# A minibinder against a PadR family regulator

A tyrosine near the start of a helix marked one end of the binding site on this PadR family transcriptional regulator from Blautia, offering both a ring to lie against and a hydroxyl for hydrogen bonding. Beyond it ran a surface of small residues and further tyrosines, bordered by strands and a loop rich in positive charge.

Target sequence: MPKYCEKYKKGSLEMLFLKLLSEGDFYGYELAKLFNHLSDNVITLSAGNMYPTLYKLEEKGYIRSYEKTVGKRMKRVYYHLTEEGRKELQEMLEDYERVVNATNAILNFRKEELKEMIL

Starting minibinder, 94 residues: SSSSASSRRVRELLERFSSFVRRARELLEAGASLEALVEAAYRMFVGPASEASAEELEEVRDRIEDMIRDIEDPRLRSIARVFIFVLEAAADEQ

A model of the two together, with the target as the first chain:
């Protein structure tokens, strides 16, 4: 397990859940599978961080849950991104982009650039 | 009863769920952390669930879903959902 991945992914979980739900409705275990697969297991979900996060998002009104019968009798609870959640996601993505760009600018800085700045 | 090992396992899994939810309700009212209780539910249930057959997992899952409908407290529902998560994960590994 990479040493620092847990540290750097902290705080992004709500945004990532809302992003996945912007693509469609999913039930809990399905979300976890999709999350782990897309991140190549770099950002792994456990029940311990998943359901408290979903509860908070629902409490804030960004998602809602509903029951759906799949097949003949299988009952599953699906999560749906609300319009308020969609607006919040847009703001989160914009702020994330700003931080990523700022971070990359600092990480890509080299001393040779000081000469080019004429300062 | 002289029920099969399968019936005994289903009964044991359901008893673990019911006992945990009852205790969790008391702990939530006393101010316990939702996150801590969710983690405890997972840790306690993953082992027993991993030993169950696909048929046992399906039966337990269906009955737990019915029991969750009767839970009014959203925090307690979140804790109870962990059991469904574990059962679905165990079934997927088969």

All structures were computed, and every gain or loss in binding was a prediction, with no measurement behind it.

In the starting model, that tyrosine, target Y29, met F85, E88, A89 and D92 on the binder's fourth helix. The same helix reached target Y51 and Y55. Binder helix 2 covered target A47, G48 and P52, while helix 3 faced the charged border. Each round made one mutation in the parent sequence, meaning the best design up to that point.

## The ends of the interface

Round 1 made D70E in binder helix 3, and the variant was predicted to bind worse. Neither the aspartate nor the longer glutamate kept up any contact with the target, so the contacts did not explain the loss. D70 was retained.

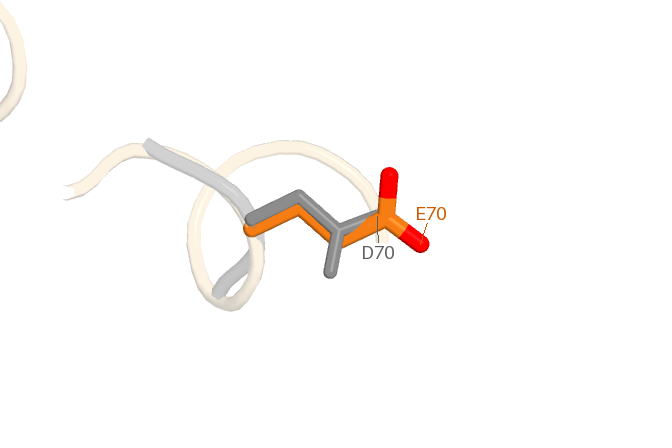
D70E with the old binder laid onto the new pose, the old side chain gray and the new orange; target residues, blue in other close-ups, were too distant to draw. The close-ups each come from a single predicted structure, whose polar contacts are dashed; the text counts only contacts that most of the models share.

With E88K in round 2, predicted binding was far weaker. On helix 4, the glutamate had rested against target Y27 and Y29 and formed a salt bridge with target R76. The lysine variant could not be placed reliably on the target and was dropped. A positive charge facing R76 plausibly turned attraction into repulsion.

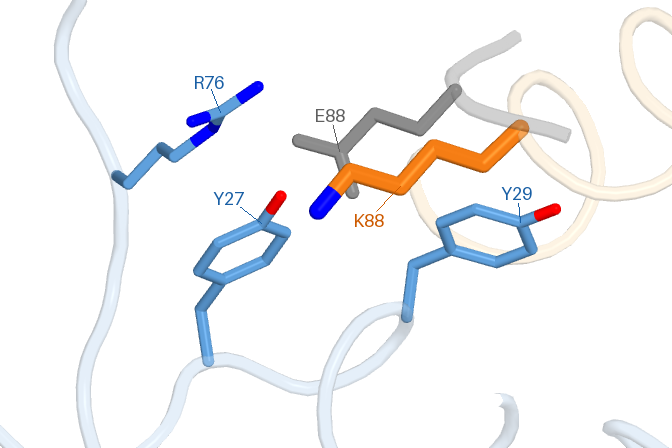
E88K laid onto the earlier design's pose, with target Y27, Y29 and R76.

R75D, in round 3, also came out far behind in the prediction. Binder R75, early in helix 4, had lain against target Y55, and the variant had no dependable binding geometry. Arginine can cover an aromatic ring with its long chain and flat tip, which a short, negative aspartate probably could not do. The arginine stayed.

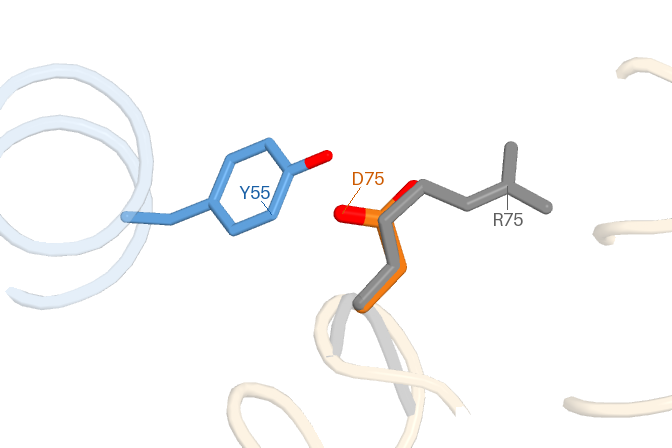
R75D superimposed on the earlier design's pose, beside target Y55.

Round 4 introduced E58T into binder helix 3 and left predicted binding about the same. The glutamate's salt bridge with target R73 disappeared, and threonine made no lasting contact in its place. An ion pair with a loop at the edge of a site may be worth little, since water competes for both charges. The parent sequence was kept.

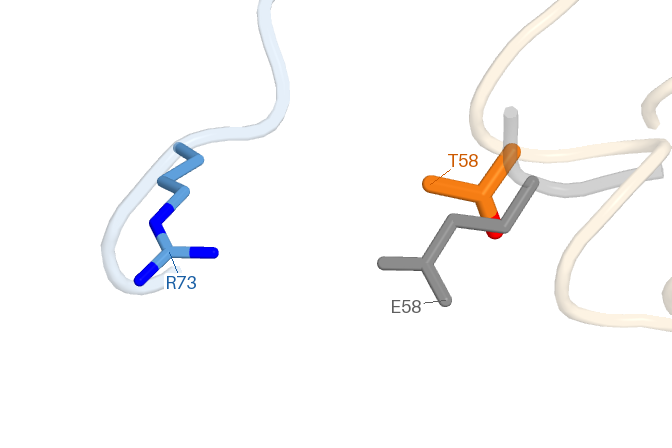
Binder mutation E58T and target R73.

## Helix 4 across the aromatic surface

In round 5, E88S was expected to reduce affinity. Serine lacked both the charge to pair with target R76 and the reach that had brought glutamate against Y27 and Y29, although the modelled complex was too uncertain to show what remained. Taken with the larger loss for lysine, this suggested a preference for an acid at binder position 88. The mutation was discarded.

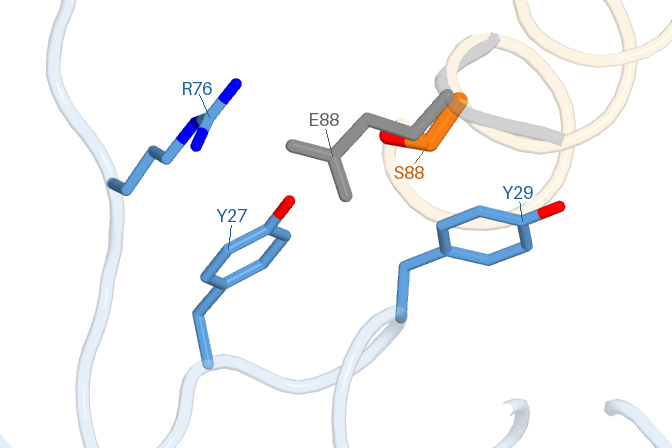
E88S with target Y27, Y29 and R76.

The F85T variant of round 6 was predicted to bind far worse. Binder F85 had nestled among target Y29, A32, M50 and Y51, a largely nonpolar patch well suited to a phenyl ring. No trustworthy arrangement emerged with threonine, which was probably too small and polar to fill that space, and the variant was set aside.

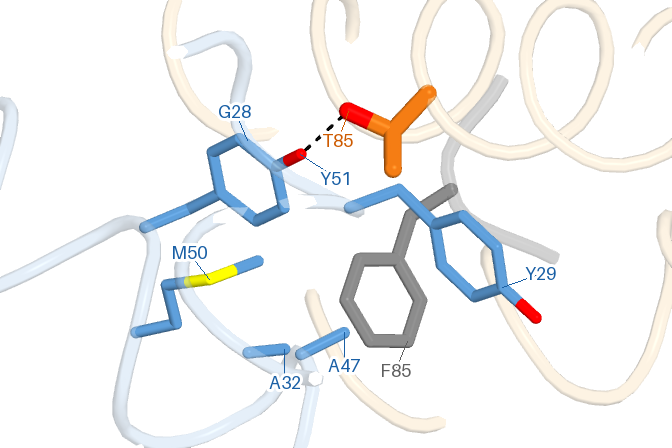
F85T among target G28, Y29, A32, A47, M50 and Y51.

Round 7 tried F85S, which ranked worse than the parent sequence. Again the binder's placement was uncertain, leaving no structural account of why serine cost less than threonine. Both results fitted the inference that this patch needed a large hydrophobic side chain, and F85 remained.

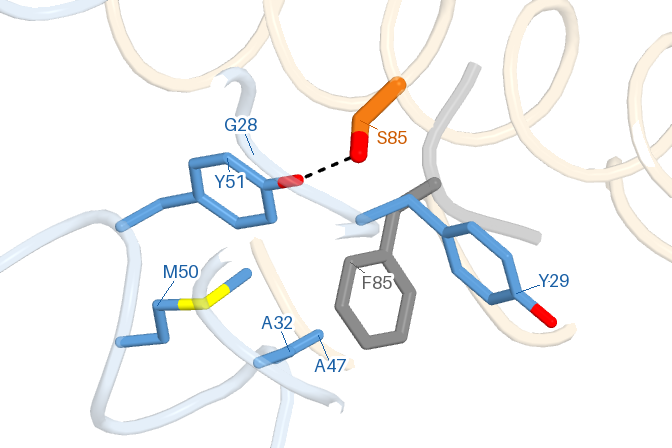
F85S among target G28, Y29, A32, A47, M50 and Y51.

V82Y came out behind in the prediction for round 8. The valine, one helical turn from binder F85, had touched target A47, whereas the tyrosine variant gave no well-defined complex. A small target residue lets a helix approach closely, so there may have been too little room for a ring. Valine was kept.

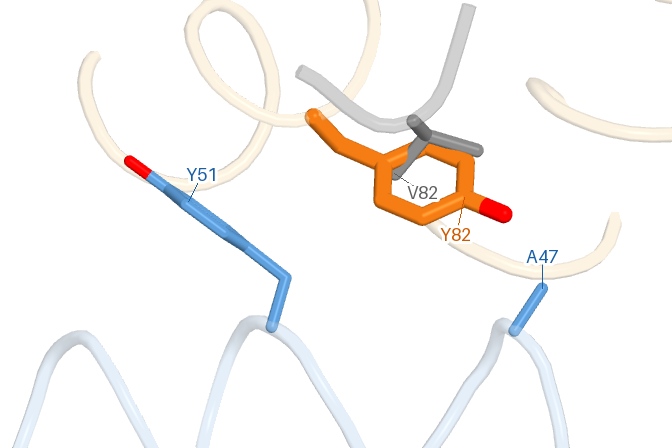
V82Y beside target A47 and Y51.

In round 9, R81K weakened predicted binding and was not adopted. The binder's arginine had lain against target Y51 and V77. Lysine kept Y51 and formed a salt bridge with target E58, but lost V77. Contacts shifted elsewhere too: binder E39, S78 and F85 gained target G48, Y55 and G28, respectively, while binder R75 left Y55 and V82 left A47. Since the charge was conserved, arginine's length and flat end probably mattered more than the new ion pair.

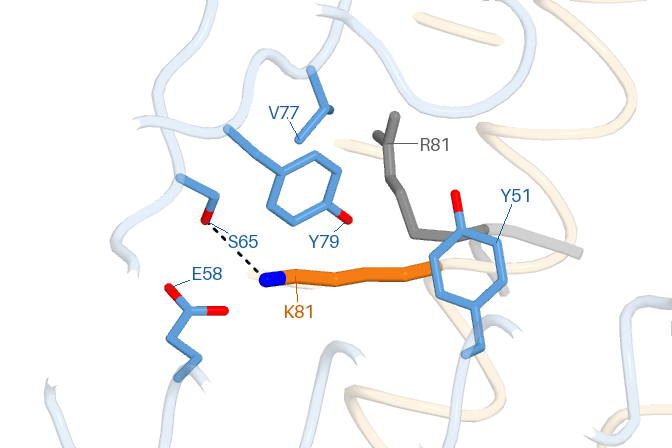
R81K with target Y51, E58, S65, V77 and Y79.

## Glancing contacts on helices 3 and 4

Round 10, D62G, made no appreciable difference to the prediction. The aspartate on helix 3 had only grazed target R73, and glycine had no persistent partner. Binder R61 was no longer close to the like-charged target R76, and binder V82 lost target A47. These changes may have been minor or may have cancelled, and the parent sequence stood.

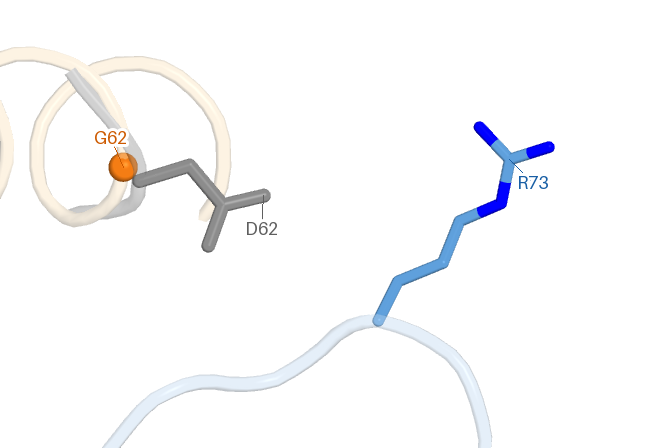
D62G near target R73.

S78A, in round 11, was expected to enhance affinity, and it entered the parent sequence. Serine and alanine alike only brushed target Y51 and Y55 from helix 4. Elsewhere, binder E35 gained a salt bridge with target K56, and binder V38 lost contact with target A47. The benefit could have come from that bridge, from alanine's stronger preference for helices, or from removing a hydroxyl poorly accommodated beside the rings.

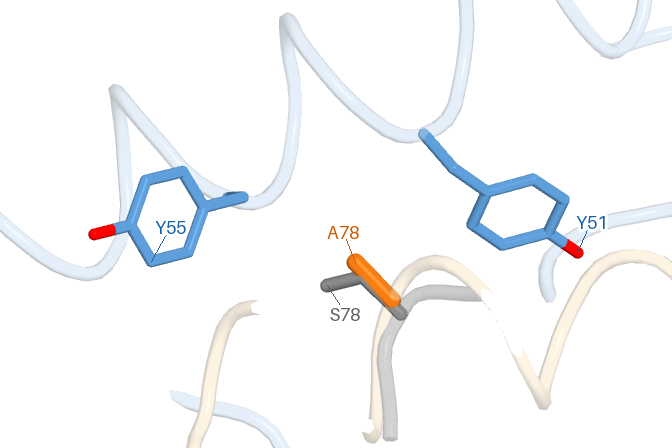
S78A beside target Y51 and Y55.

## Around target Y29

In round 12, D92E ranked level with the new parent sequence and was not carried forward. Near the end of binder helix 4, either acid lay against target Y29, hydrogen-bonded to it and formed a salt bridge with target K33. Glutamate added some packing against K33, but the shared carboxylate apparently supplied what mattered.

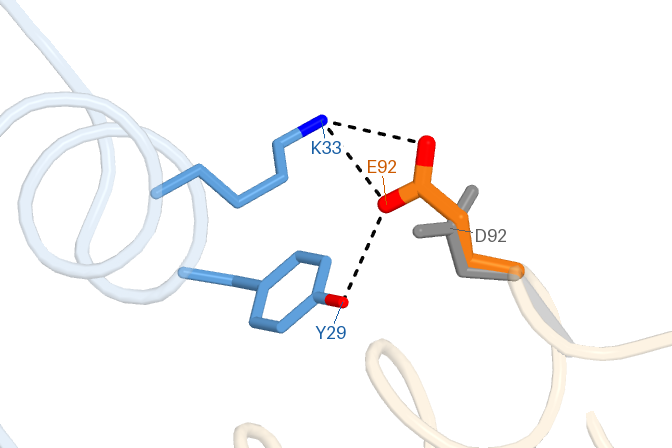
D92E with target Y29 and K33.

Predicted binding grew stronger with E88D in round 13, and the mutation joined S78A in the parent sequence. The shorter acid gave up target Y27 while keeping its contact with Y29 and its salt bridge with R76. Unlike lysine and serine, it preserved the negative charge. It may have fitted more easily than glutamate or had less flexibility to lose on binding, though the contacts alone did not explain the gain.

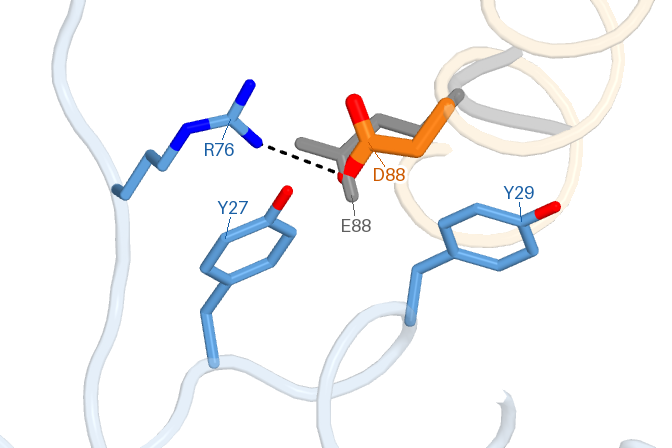
E88D with target Y27, Y29 and R76.

A89E left expected affinity essentially unchanged in round 14, so alanine stayed. Both side chains rested on target Y29. Binder R61 picked up target M74, while binder D88 lost its bridge to target R76. Position 89 seemed to have room for a longer, charged residue without profiting from it.

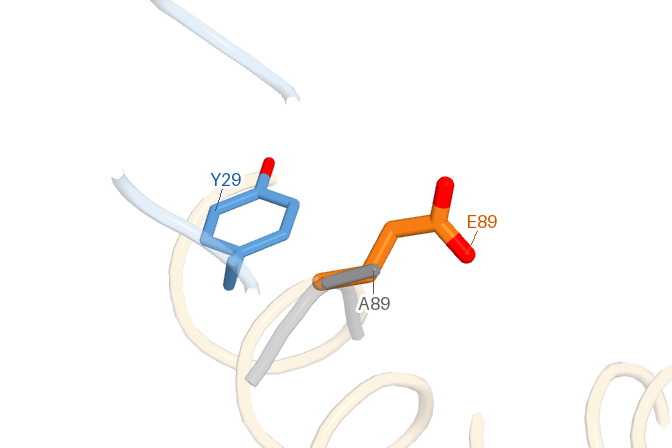
A89E against target Y29.

## Along the target's strands

Round 15 made R81Y, and the variant fell far behind in the prediction. Tyrosine touched target Y51 and V77 just as arginine had, and binder R61, E65 and V82 gained contacts with target M74, K75 and A47, respectively. The bridge from binder D88 to target R76 was lost, but that had happened without penalty in the previous round. The contacts therefore offered little explanation. With lysine also unfavorable, the position may have needed arginine's shape and charge together, and R81 was retained.

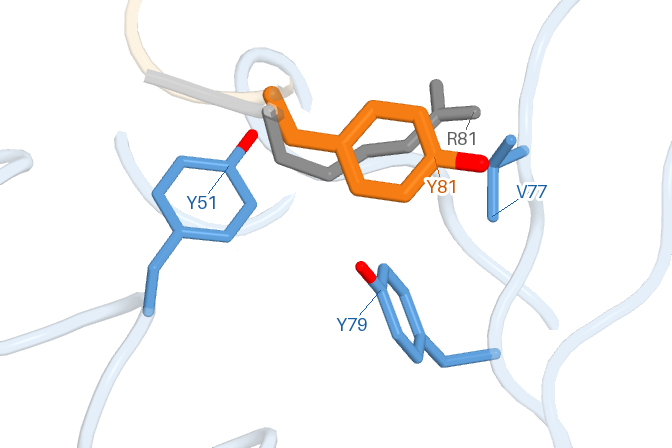
R81Y with target Y51, V77 and Y79.

The E65S variant of round 16 was predicted to bind better and became the parent sequence. On helix 3, binder E65 had sat close to another acid, target E67, whereas the serine merely skimmed target K75. Relief of that repulsion was a likely cause. Binder R81 also gained a hydrogen bond to the target's own S65, and binder R61 settled against target M74, either of which may have helped. The improvement came despite loss of the bridge between binder D88 and target R76.

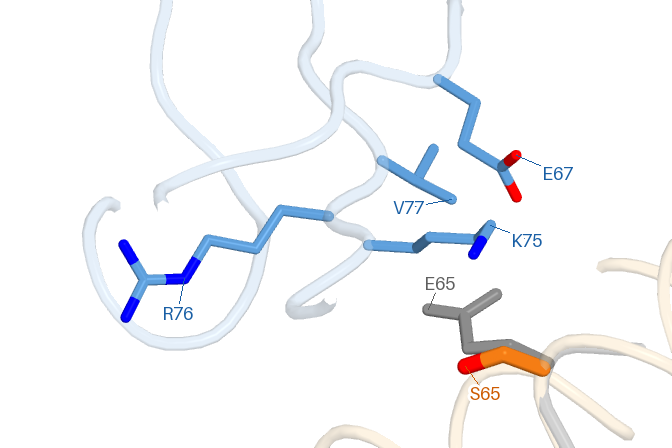
Binder mutation E65S with target E67, K75, R76 and V77.

In round 17, R69E ranked about the same as the parent sequence and was not taken up. The arginine on helix 3 had lain against target E67 and K75, pairing with the acid while sharing the lysine's charge. Glutamate reversed this, pairing with K75 beside the like-charged E67, and binder D62 gained a bridge to target R73. Either charge at position 69 thus met both attraction and repulsion, which probably explained the even result.

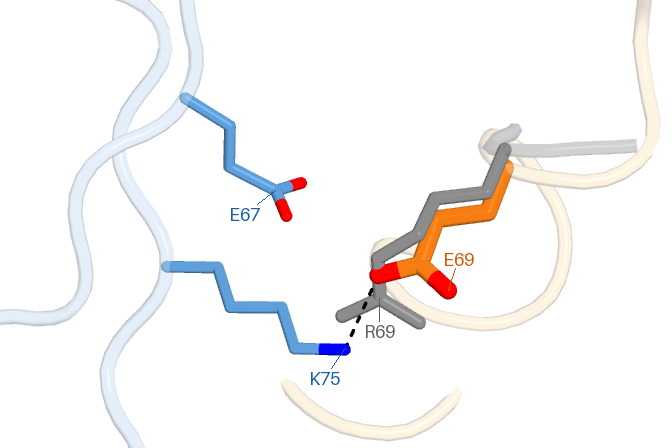
R69E with target E67 and K75.

## The interface as a whole

The best design combined E65S/S78A/E88D. It was predicted to bind far better than the starting design, and its interface was modelled with confidence.

Final sequence: SSSSASSRRVRELLERFSSFVRRARELLEAGASLEALVEAAYRMFVGPASEASAEELEEVRDRISDMIRDIEDPRLRAIARVFIFVLDAAADEQ

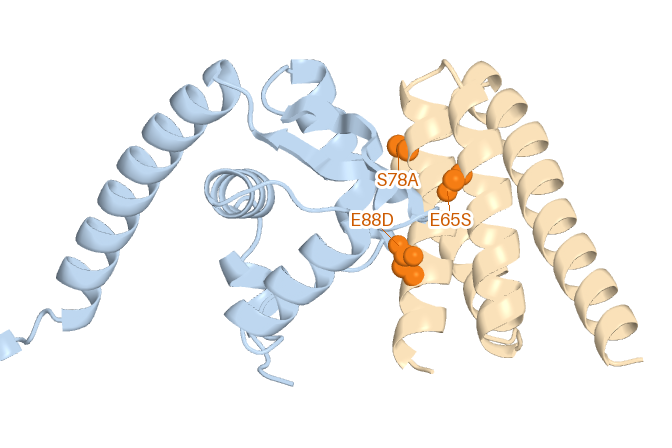
The final complex, with the target pale blue, the binder pale orange and the side chains changed by E65S/S78A/E88D as orange spheres.

The predictions favored a binder whose fourth helix carried the interface. They called for a large hydrophobic ring at position 85, between target Y29 and Y51, and for arginines at 75 and 81, against target Y55 and Y51. They preferred alanine to serine at 78 and compact valine to tyrosine at 82. Beside target Y29, position 88 did best with a short acid, although its salt bridge was absent from the final model, and either acid served at 92. Binder L34, E35, V38 and Y42 added contacts from helix 2, but were never varied.

Along the charged border, the predictions favored a small neutral residue at binder position 65 over an acid facing target E67, and were largely indifferent to the mutations at 58, 62 and 69. The changes to avoid were shrinking F85, replacing R75 or R81, adding bulk at 82, removing or reversing the charge at 88 and, for unclear reasons, lengthening D70. A salt bridge gained or lost was, by itself, a poor guide to predicted affinity.